Client: The target is a PqqD family protein from Streptomyces cacaoi.

Target sequence: MPVPSTHLYWARCPGGIAVLDPKADRWYQFDGRGAVIWEALAAQGTTDGLAEEFARQDGSDTAAGQQDAITAFITALSDTGLICEAPRRRGGTRRAR

Starting minibinder: SPSDYRIRSGRLSSSQKEALPPYLIELQRLIDAAEERARRAGRLDEADGLGEYYSPEDRRRVAAGQALVMEVLVEAEAAA

Predicted structure:
């Protein structure tokens, strides 16, 4: 289950989620549904229910297209190094909120 | 909306890389503490805009931290 990578510094700001990656010398910012997804991963370790909620917001009868978009966004986060798999074999540690 | 999934990004200068992490750490700690106070009071949904869950000093520190982060993002956007 993916979680925010532990080397990052991030915070909620008026423009959305701001992330600093000092190892990569990069900053990132995302808002809207991207910010909702990030917060769900950070707080809950899952995006369960978000595709259905996003589909309801759009007036769609199905969540499949929203699930594809969520998966693509999570893949983009992973490819960028902003999230990683929590260690399952050793009972991974999550940030307390 | 098509922009809902946009990830904006840019480079950190050497000075930003050294200066910004302590501000983000402090900002997140202050926000977490205020949210925890609101949660304990049963008013998390009412925490918007009131500031009663921050001390006056913490409000200034949160505002300063957010302004600094937004300055970085605004400057990066304008430098395109």
């Amino acid at each position: 289950m993916p979680v925010p990578s532990t080397h990052l510094y991030w915070a909620r700001c008026p423009g959305g989620i701001a992330v600093l990656d000092p190892k990569a010398d990069r900053w990132y910012q995302f808002d809207g549904r991207g910010a909702v997804i990030w917060e769900a991963l950070a707080a809950q370790g899952t995006t369960d229910g978000l595709a259905e909620e996003f589909a309801r917001q759009d007036g769609s009868d199905t969540a499949a297209g929203q699930q594809d978009a969520i998966t693509a966004f999570i893949t983009a986060l992973s490819d960028t190094g902003l999230i990683c798999e929590a260690p399952r074999r050793r009972g991974g540690t999550r940030r307390a909120r | 909306s098509p922009s809902d999934y946009r990830i904006r990004s840019g480079r950190l200068s050497s000075s930003q890389k050294e200066a910004l992490p302590p501000y983000l750490i402090e900002l997140q700690r202050l926000i977490d503490a205020a949210e925890e106070r609101a949660r304990r009071a049963g008013r998390l949904d009412e925490a918007d805009g009131l500031g009663e869950y921050y001390s006056p000093e913490d409000r200034r520190r949160v505002a300063a931290g957010q302004a600094l982060v937004m300055e970085v993002l605004v400057e990066a956007e304008a430098a395109a």

Consultant: However plausible, all structures and binding outcomes here are computed predictions, not measurements.

Client: As a first step, does the binder mutation S9P give tighter binding than the starting design?

Consultant: No, predicted binding is weaker, so the start remains the reference, our best design so far. Binder S9 sits in a strand, hydrogen-bonding to target R26 and resting against Y28. The variant cannot be placed reliably, but proline lacks both the hydroxyl and a backbone NH, and probably suits this strand poorly.

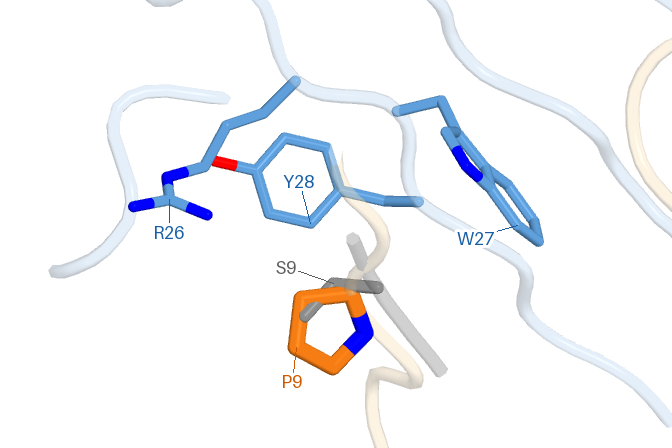
S9P beside target R26, W27 and Y28, with the old side chain gray, the new one orange and target residues blue. These views use one predicted model apiece and draw its polar contacts as dashes; the discussion ignores those that don't recur across predictions.

Client: Is R11N with Q28R a favourable change?

Consultant: Yes, it is predicted to be favourable, and both mutations enter the reference. In the binder's strand, N11 keeps the backbone hydrogen bond to target W27 and adds a bond to R26. In its first helix, R28 extends the contact from target A11 to W10 as well. Either could account for the gain.

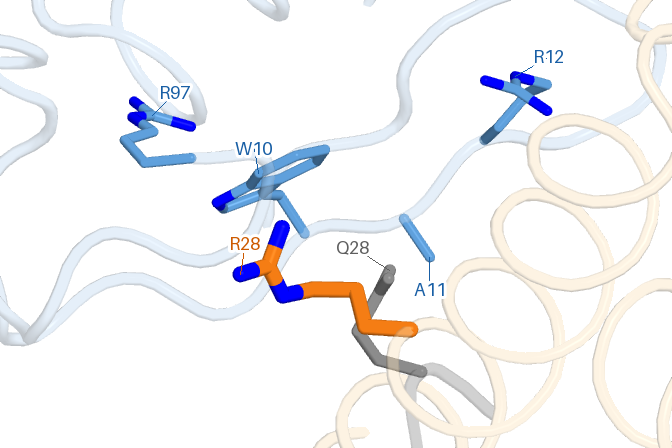
Q28R with target W10, A11, R12 and R97.

Client: Is R8I with P21M an improvement or a regression?

Consultant: Neither; it is modelled on par, and is not kept. Binder I8 retains the backbone pairing with target Q29 and adds packing against W27 and Q29. M21, in the first helix, reaches target L20 as well as Y9. Losses elsewhere, including binder E35's salt bridge to target R12, may offset this.

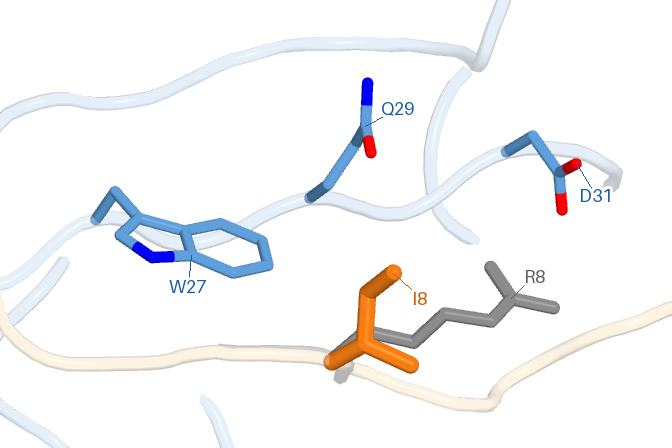
R8I with target W27, Q29 and D31.

Client: Do R28K and A76T make a weaker or stronger partner?

Consultant: Far weaker, the prediction suggests. In the reference, binder R28 lies against target W10 and A11, and binder A76, in the second helix, against target W27. The variant has no dependable pose, so contacts cannot show which mutation is responsible.

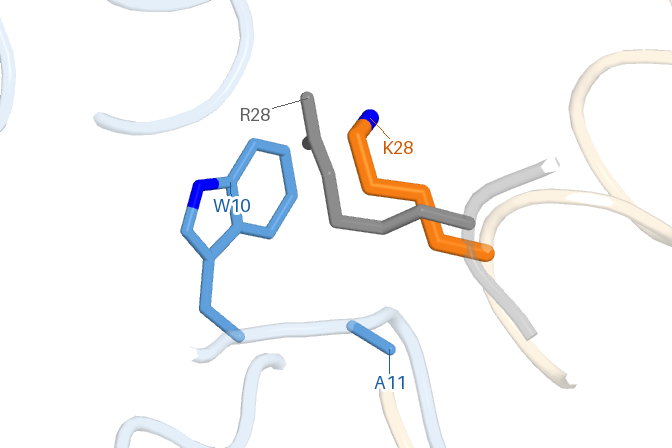
R28K laid onto the earlier design's pose, with target W10 and A11.

Client: Does P21K bind more tightly than the reference?

Consultant: Yes, far more tightly by prediction, and it is carried forward. Lysine touches target Y9 just as proline does. Elsewhere, binder R8 and E77 gain contact with target W27, while binder K17 replaces L12 and L20 against target L20. The first helix may settle differently, though these changes hardly explain so large a gain.

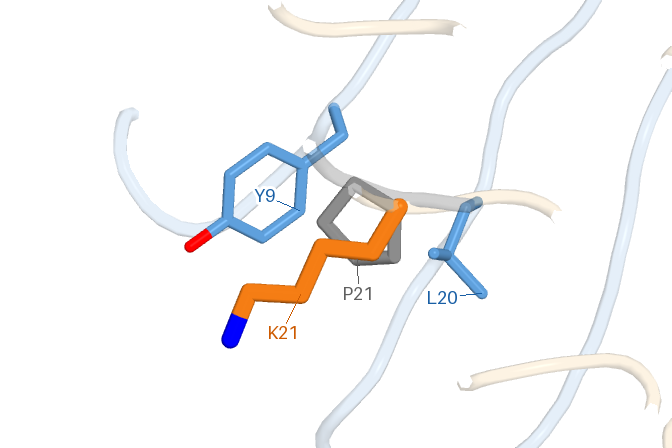
P21K with target Y9 and L20.

Client: Would L12F be favourable for binding?

Consultant: No, it is computed to be strongly unfavourable. This binder loop residue keeps its backbone bond to target D25 and its packing against R26 and W27, and now reaches target L20. However, binder L24 loses target W10 and A11, so the larger ring may disturb the neighbouring helix.

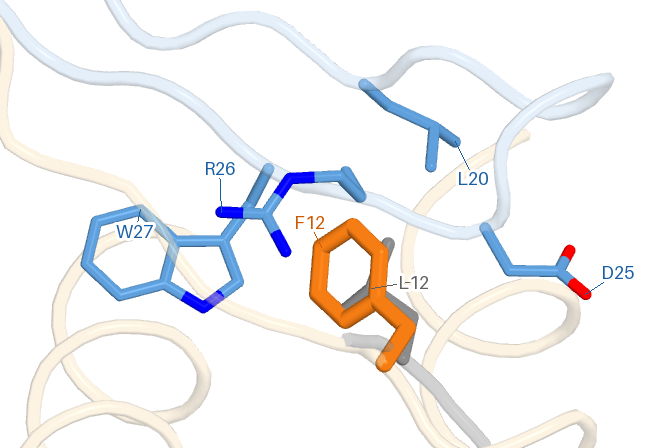
L12F with target L20, D25, R26 and W27.

Client: In binding terms, is R28L with Q66L an improvement or a regression?

Consultant: A large predicted regression. Binder Q66, in the second helix, hydrogen-bonds to the backbone of target R12 and touches C13 and P14. Leucine cannot make that bond and, in a shifted pose, lies against target Y9, W10, A11, A18 and L20. Binder residue 28 leaves target W10 and A11, only grazing Y9 and P22. The lost polar bond may help position the binder, but this step does not isolate it.

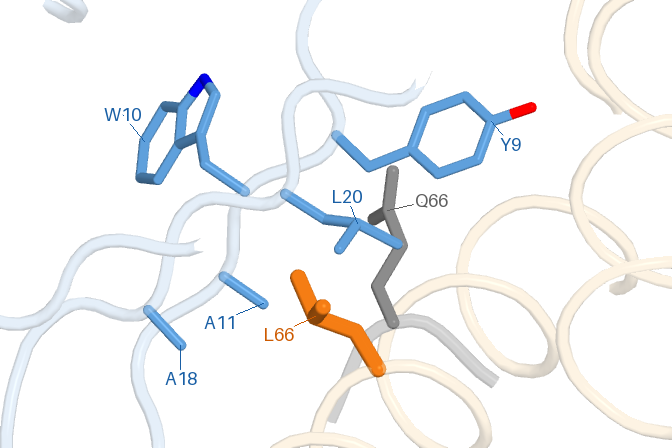
Q66L with target Y9, W10, A11, A18 and L20, the old binder laid onto the new pose.

Client: Is the A76F variant a weaker or stronger partner?

Consultant: Much weaker, according to the model. Both alanine and phenylalanine merely brush target W27, so the added bulk buys no packing there. Binder L12 and L20 replace K17 against target L20, but the contacts leave the size of the loss unexplained.

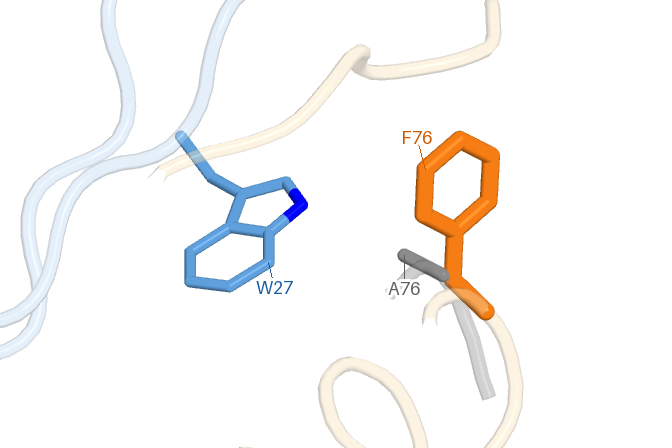
A76F with target W27.

Client: Do I7T and L20A tighten binding?

Consultant: No, binding is expected to weaken. Binder I7, in a loop, nestles among target Y28, F30, F73 and A76, whereas the smaller, polar threonine keeps only F30. Binder L20, in the first helix, loses just a glancing contact with target L20. Poorer filling of the aromatic patch seems the likelier cause, though the mutations come together.

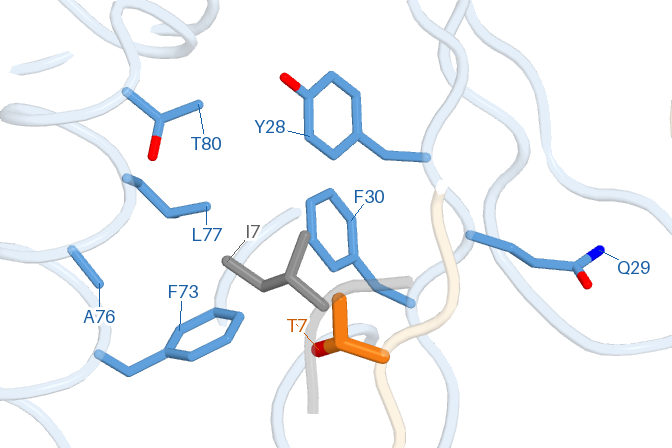
I7T with target Y28, F30, F73, A76 and their neighbours.

Client: Is Y23R with L50N a favourable change?

Consultant: Yes, the prediction is favourable, and both join the reference. Binder position 23, in the first helix, has no lasting target contact before or after, and loop position 50 gives up a faint one with target R12. Binder K17 gains packing against target D25, and binder L20 and K21 against target L20, so the benefit is presumably indirect.

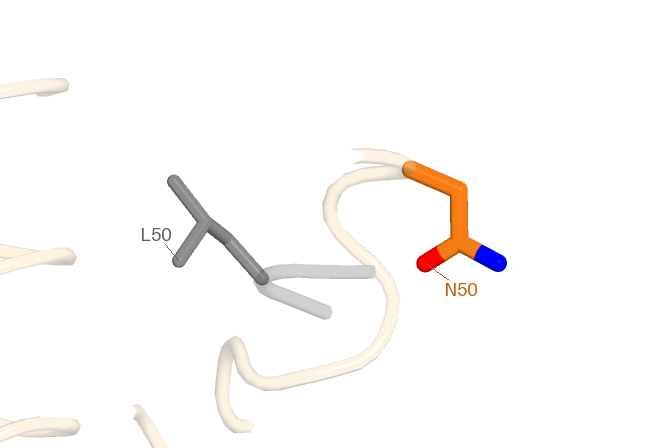
L50N, the old binder laid onto the new pose, with no target residue near enough to draw.

Client: Is R28S an improvement or a regression?

Consultant: Neither; predicted binding is on par, and R28 stays. Serine trades packing against target W10 for a hydrogen bond to the backbone of target R95 and contact with A96. Arginine therefore seems dispensable here, perhaps because the new contacts compensate.

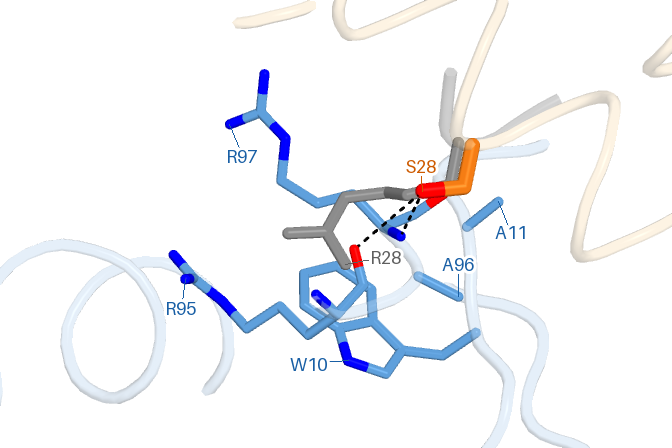
R28S with target W10, A11, R95, A96 and R97.

Client: Do I25Y and R28V give a weaker or stronger partner?

Consultant: Weaker, it appears from the model. In the binder's first helix, Y25 meets target Y9 as isoleucine does, while V28 only skims target W10 and A11, where arginine packs against W10. Valine's low helix preference or tyrosine's bulk could contribute.

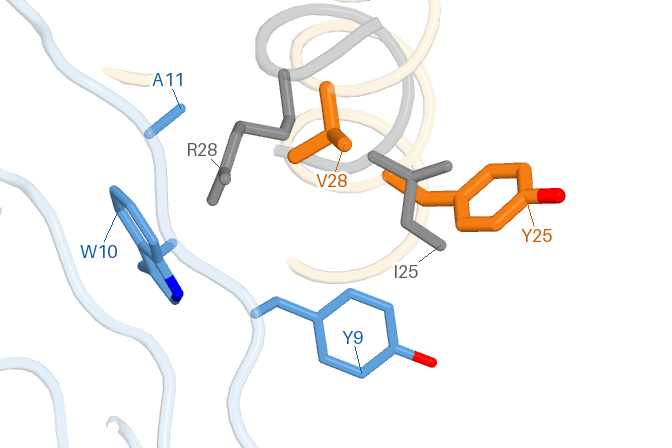
R28V and I25Y with target Y9, W10 and A11.

Client: Does N11R with L73I bind more tightly than the reference?

Consultant: No, computed binding is essentially unchanged, and neither is kept. Binder R11 loses asparagine's hydrogen bond to target R26, while I73, in the second helix, preserves the contact with target W27. That hydrogen bond apparently matters little.

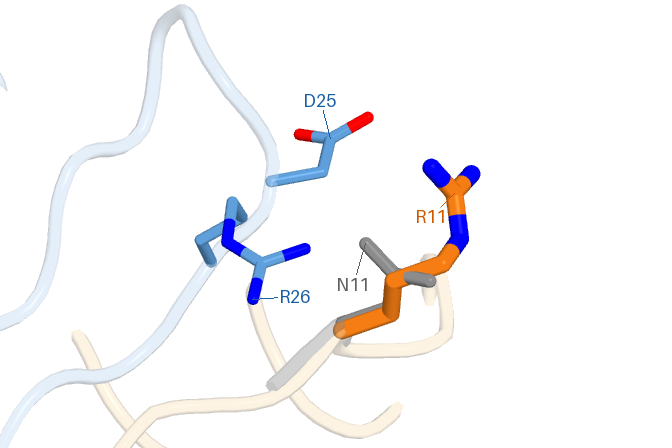
N11R with target D25 and R26.

Client: Is R8K with L12F favourable?

Consultant: No, it is predicted to be unfavourable. Binder K8 keeps target W27 and the backbone pairing with Q29, but loses the additional hydrogen bond to Q29. Binder F12 gains target L20 and loses its backbone bond to D25. Since L12F also fares badly alone, it is the likelier cause.

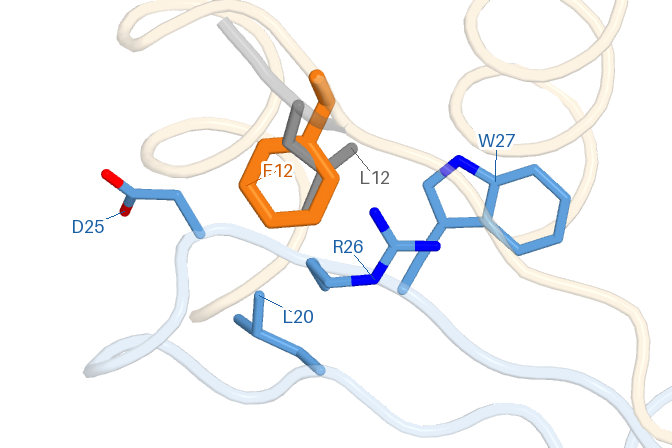
L12F among target L20, D25, R26 and W27.

Client: Is K21M an improvement or a regression?

Consultant: Neither; it is modelled on par, so K21 stays. Methionine keeps target Y9 and L20 and adds P22. A long side chain may matter more than charge here, although the earlier P21M, paired with R8I, brings no gain over proline.

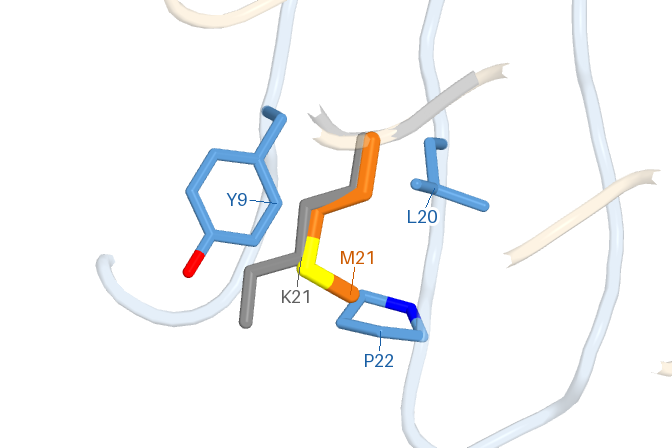
K21M with target Y9, L20 and P22.

Client: Is the variant with I7L and L24E a weaker or stronger partner?

Consultant: Far weaker in the prediction. Binder L7 keeps target F30 but loses Y28 and F73. In the first helix, E24 hydrogen-bonds to target Y9 but gives up leucine's packing against W10 and L20. The pose shifts, and binder K17 loses its salt bridge to target D25. Altered branching and a charge on a hydrophobic surface may both hurt.

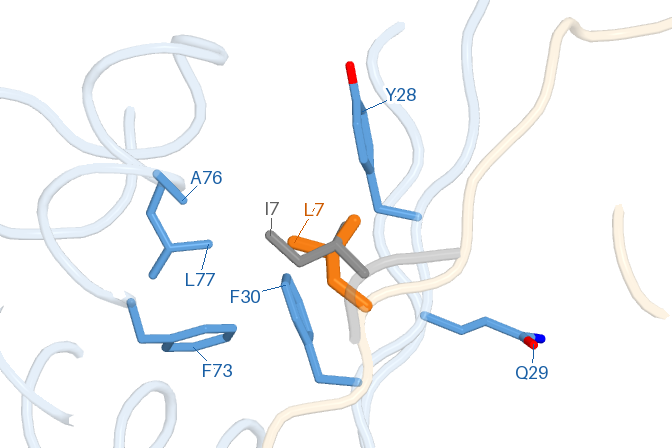
I7L with target Y28, F30, F73 and their neighbours.

Client: Do N11K and V74L make binding tighter?

Consultant: No, predicted binding is about the same, and the reference stands. Binder K11 exchanges the hydrogen bond to target R26 for fleeting contacts with D25, R26 and W27. Binder position 74, in the second helix, makes no consistent target contact with either side chain.

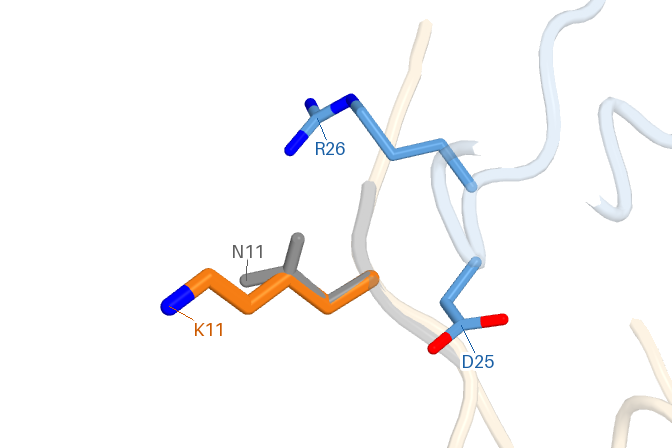
N11K with target D25 and R26.

Client: Which design is best overall?

Consultant: The one carrying R11N, P21K, Y23R, Q28R and L50N. It is predicted to bind far better than the start, with a confidently modelled interface.

Final sequence: SPSDYRIRSGNLSSSQKEALKPRLIELRRLIDAAEERARRAGRLDEADGNGEYYSPEDRRRVAAGQALVMEVLVEAEAAA

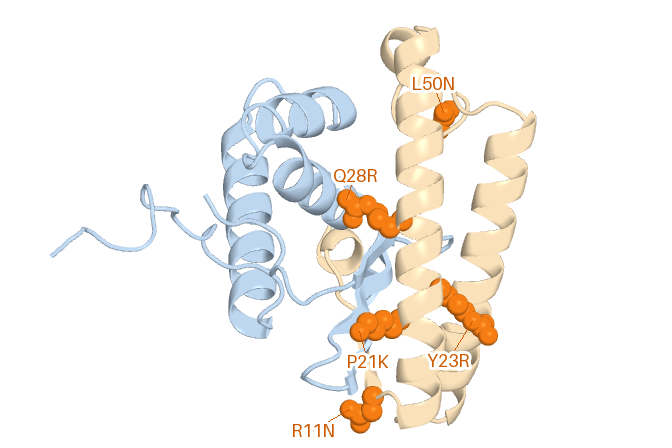
The final complex, with the target pale blue, the binder pale orange and side chains that differ from the start as orange spheres.

Client: What does this target want from a binder?

Consultant: The predictions favour backbone pairing from binder R8, G10 and L12 to target Q29, W27 and D25, with serine at binder position 9 and leucine at 12. Alongside, binder Y5 and I7 cover the hydrophobic patch around target F73, where isoleucine reaches more residues than threonine or leucine.

In the first helix, they favour K17 beside target D25, a long side chain at 21 and hydrophobic L24 over target Y9 and L20. P21K is the only gain traced to a single mutation. In the second helix, polar Q66 bonds to the target's R12 backbone, while L73 and E77 meet target W27.

Binder position 11 tolerates several polar residues, and 73 accepts isoleucine. Position 28 accepts arginine or serine; lysine, leucine and valine appear there only in losing pairs. The predictions argue against proline at 9 and phenylalanine at 12 or 76 and, less certainly because those mutations come paired, against replacing I7, charging position 24 or putting leucine at 66.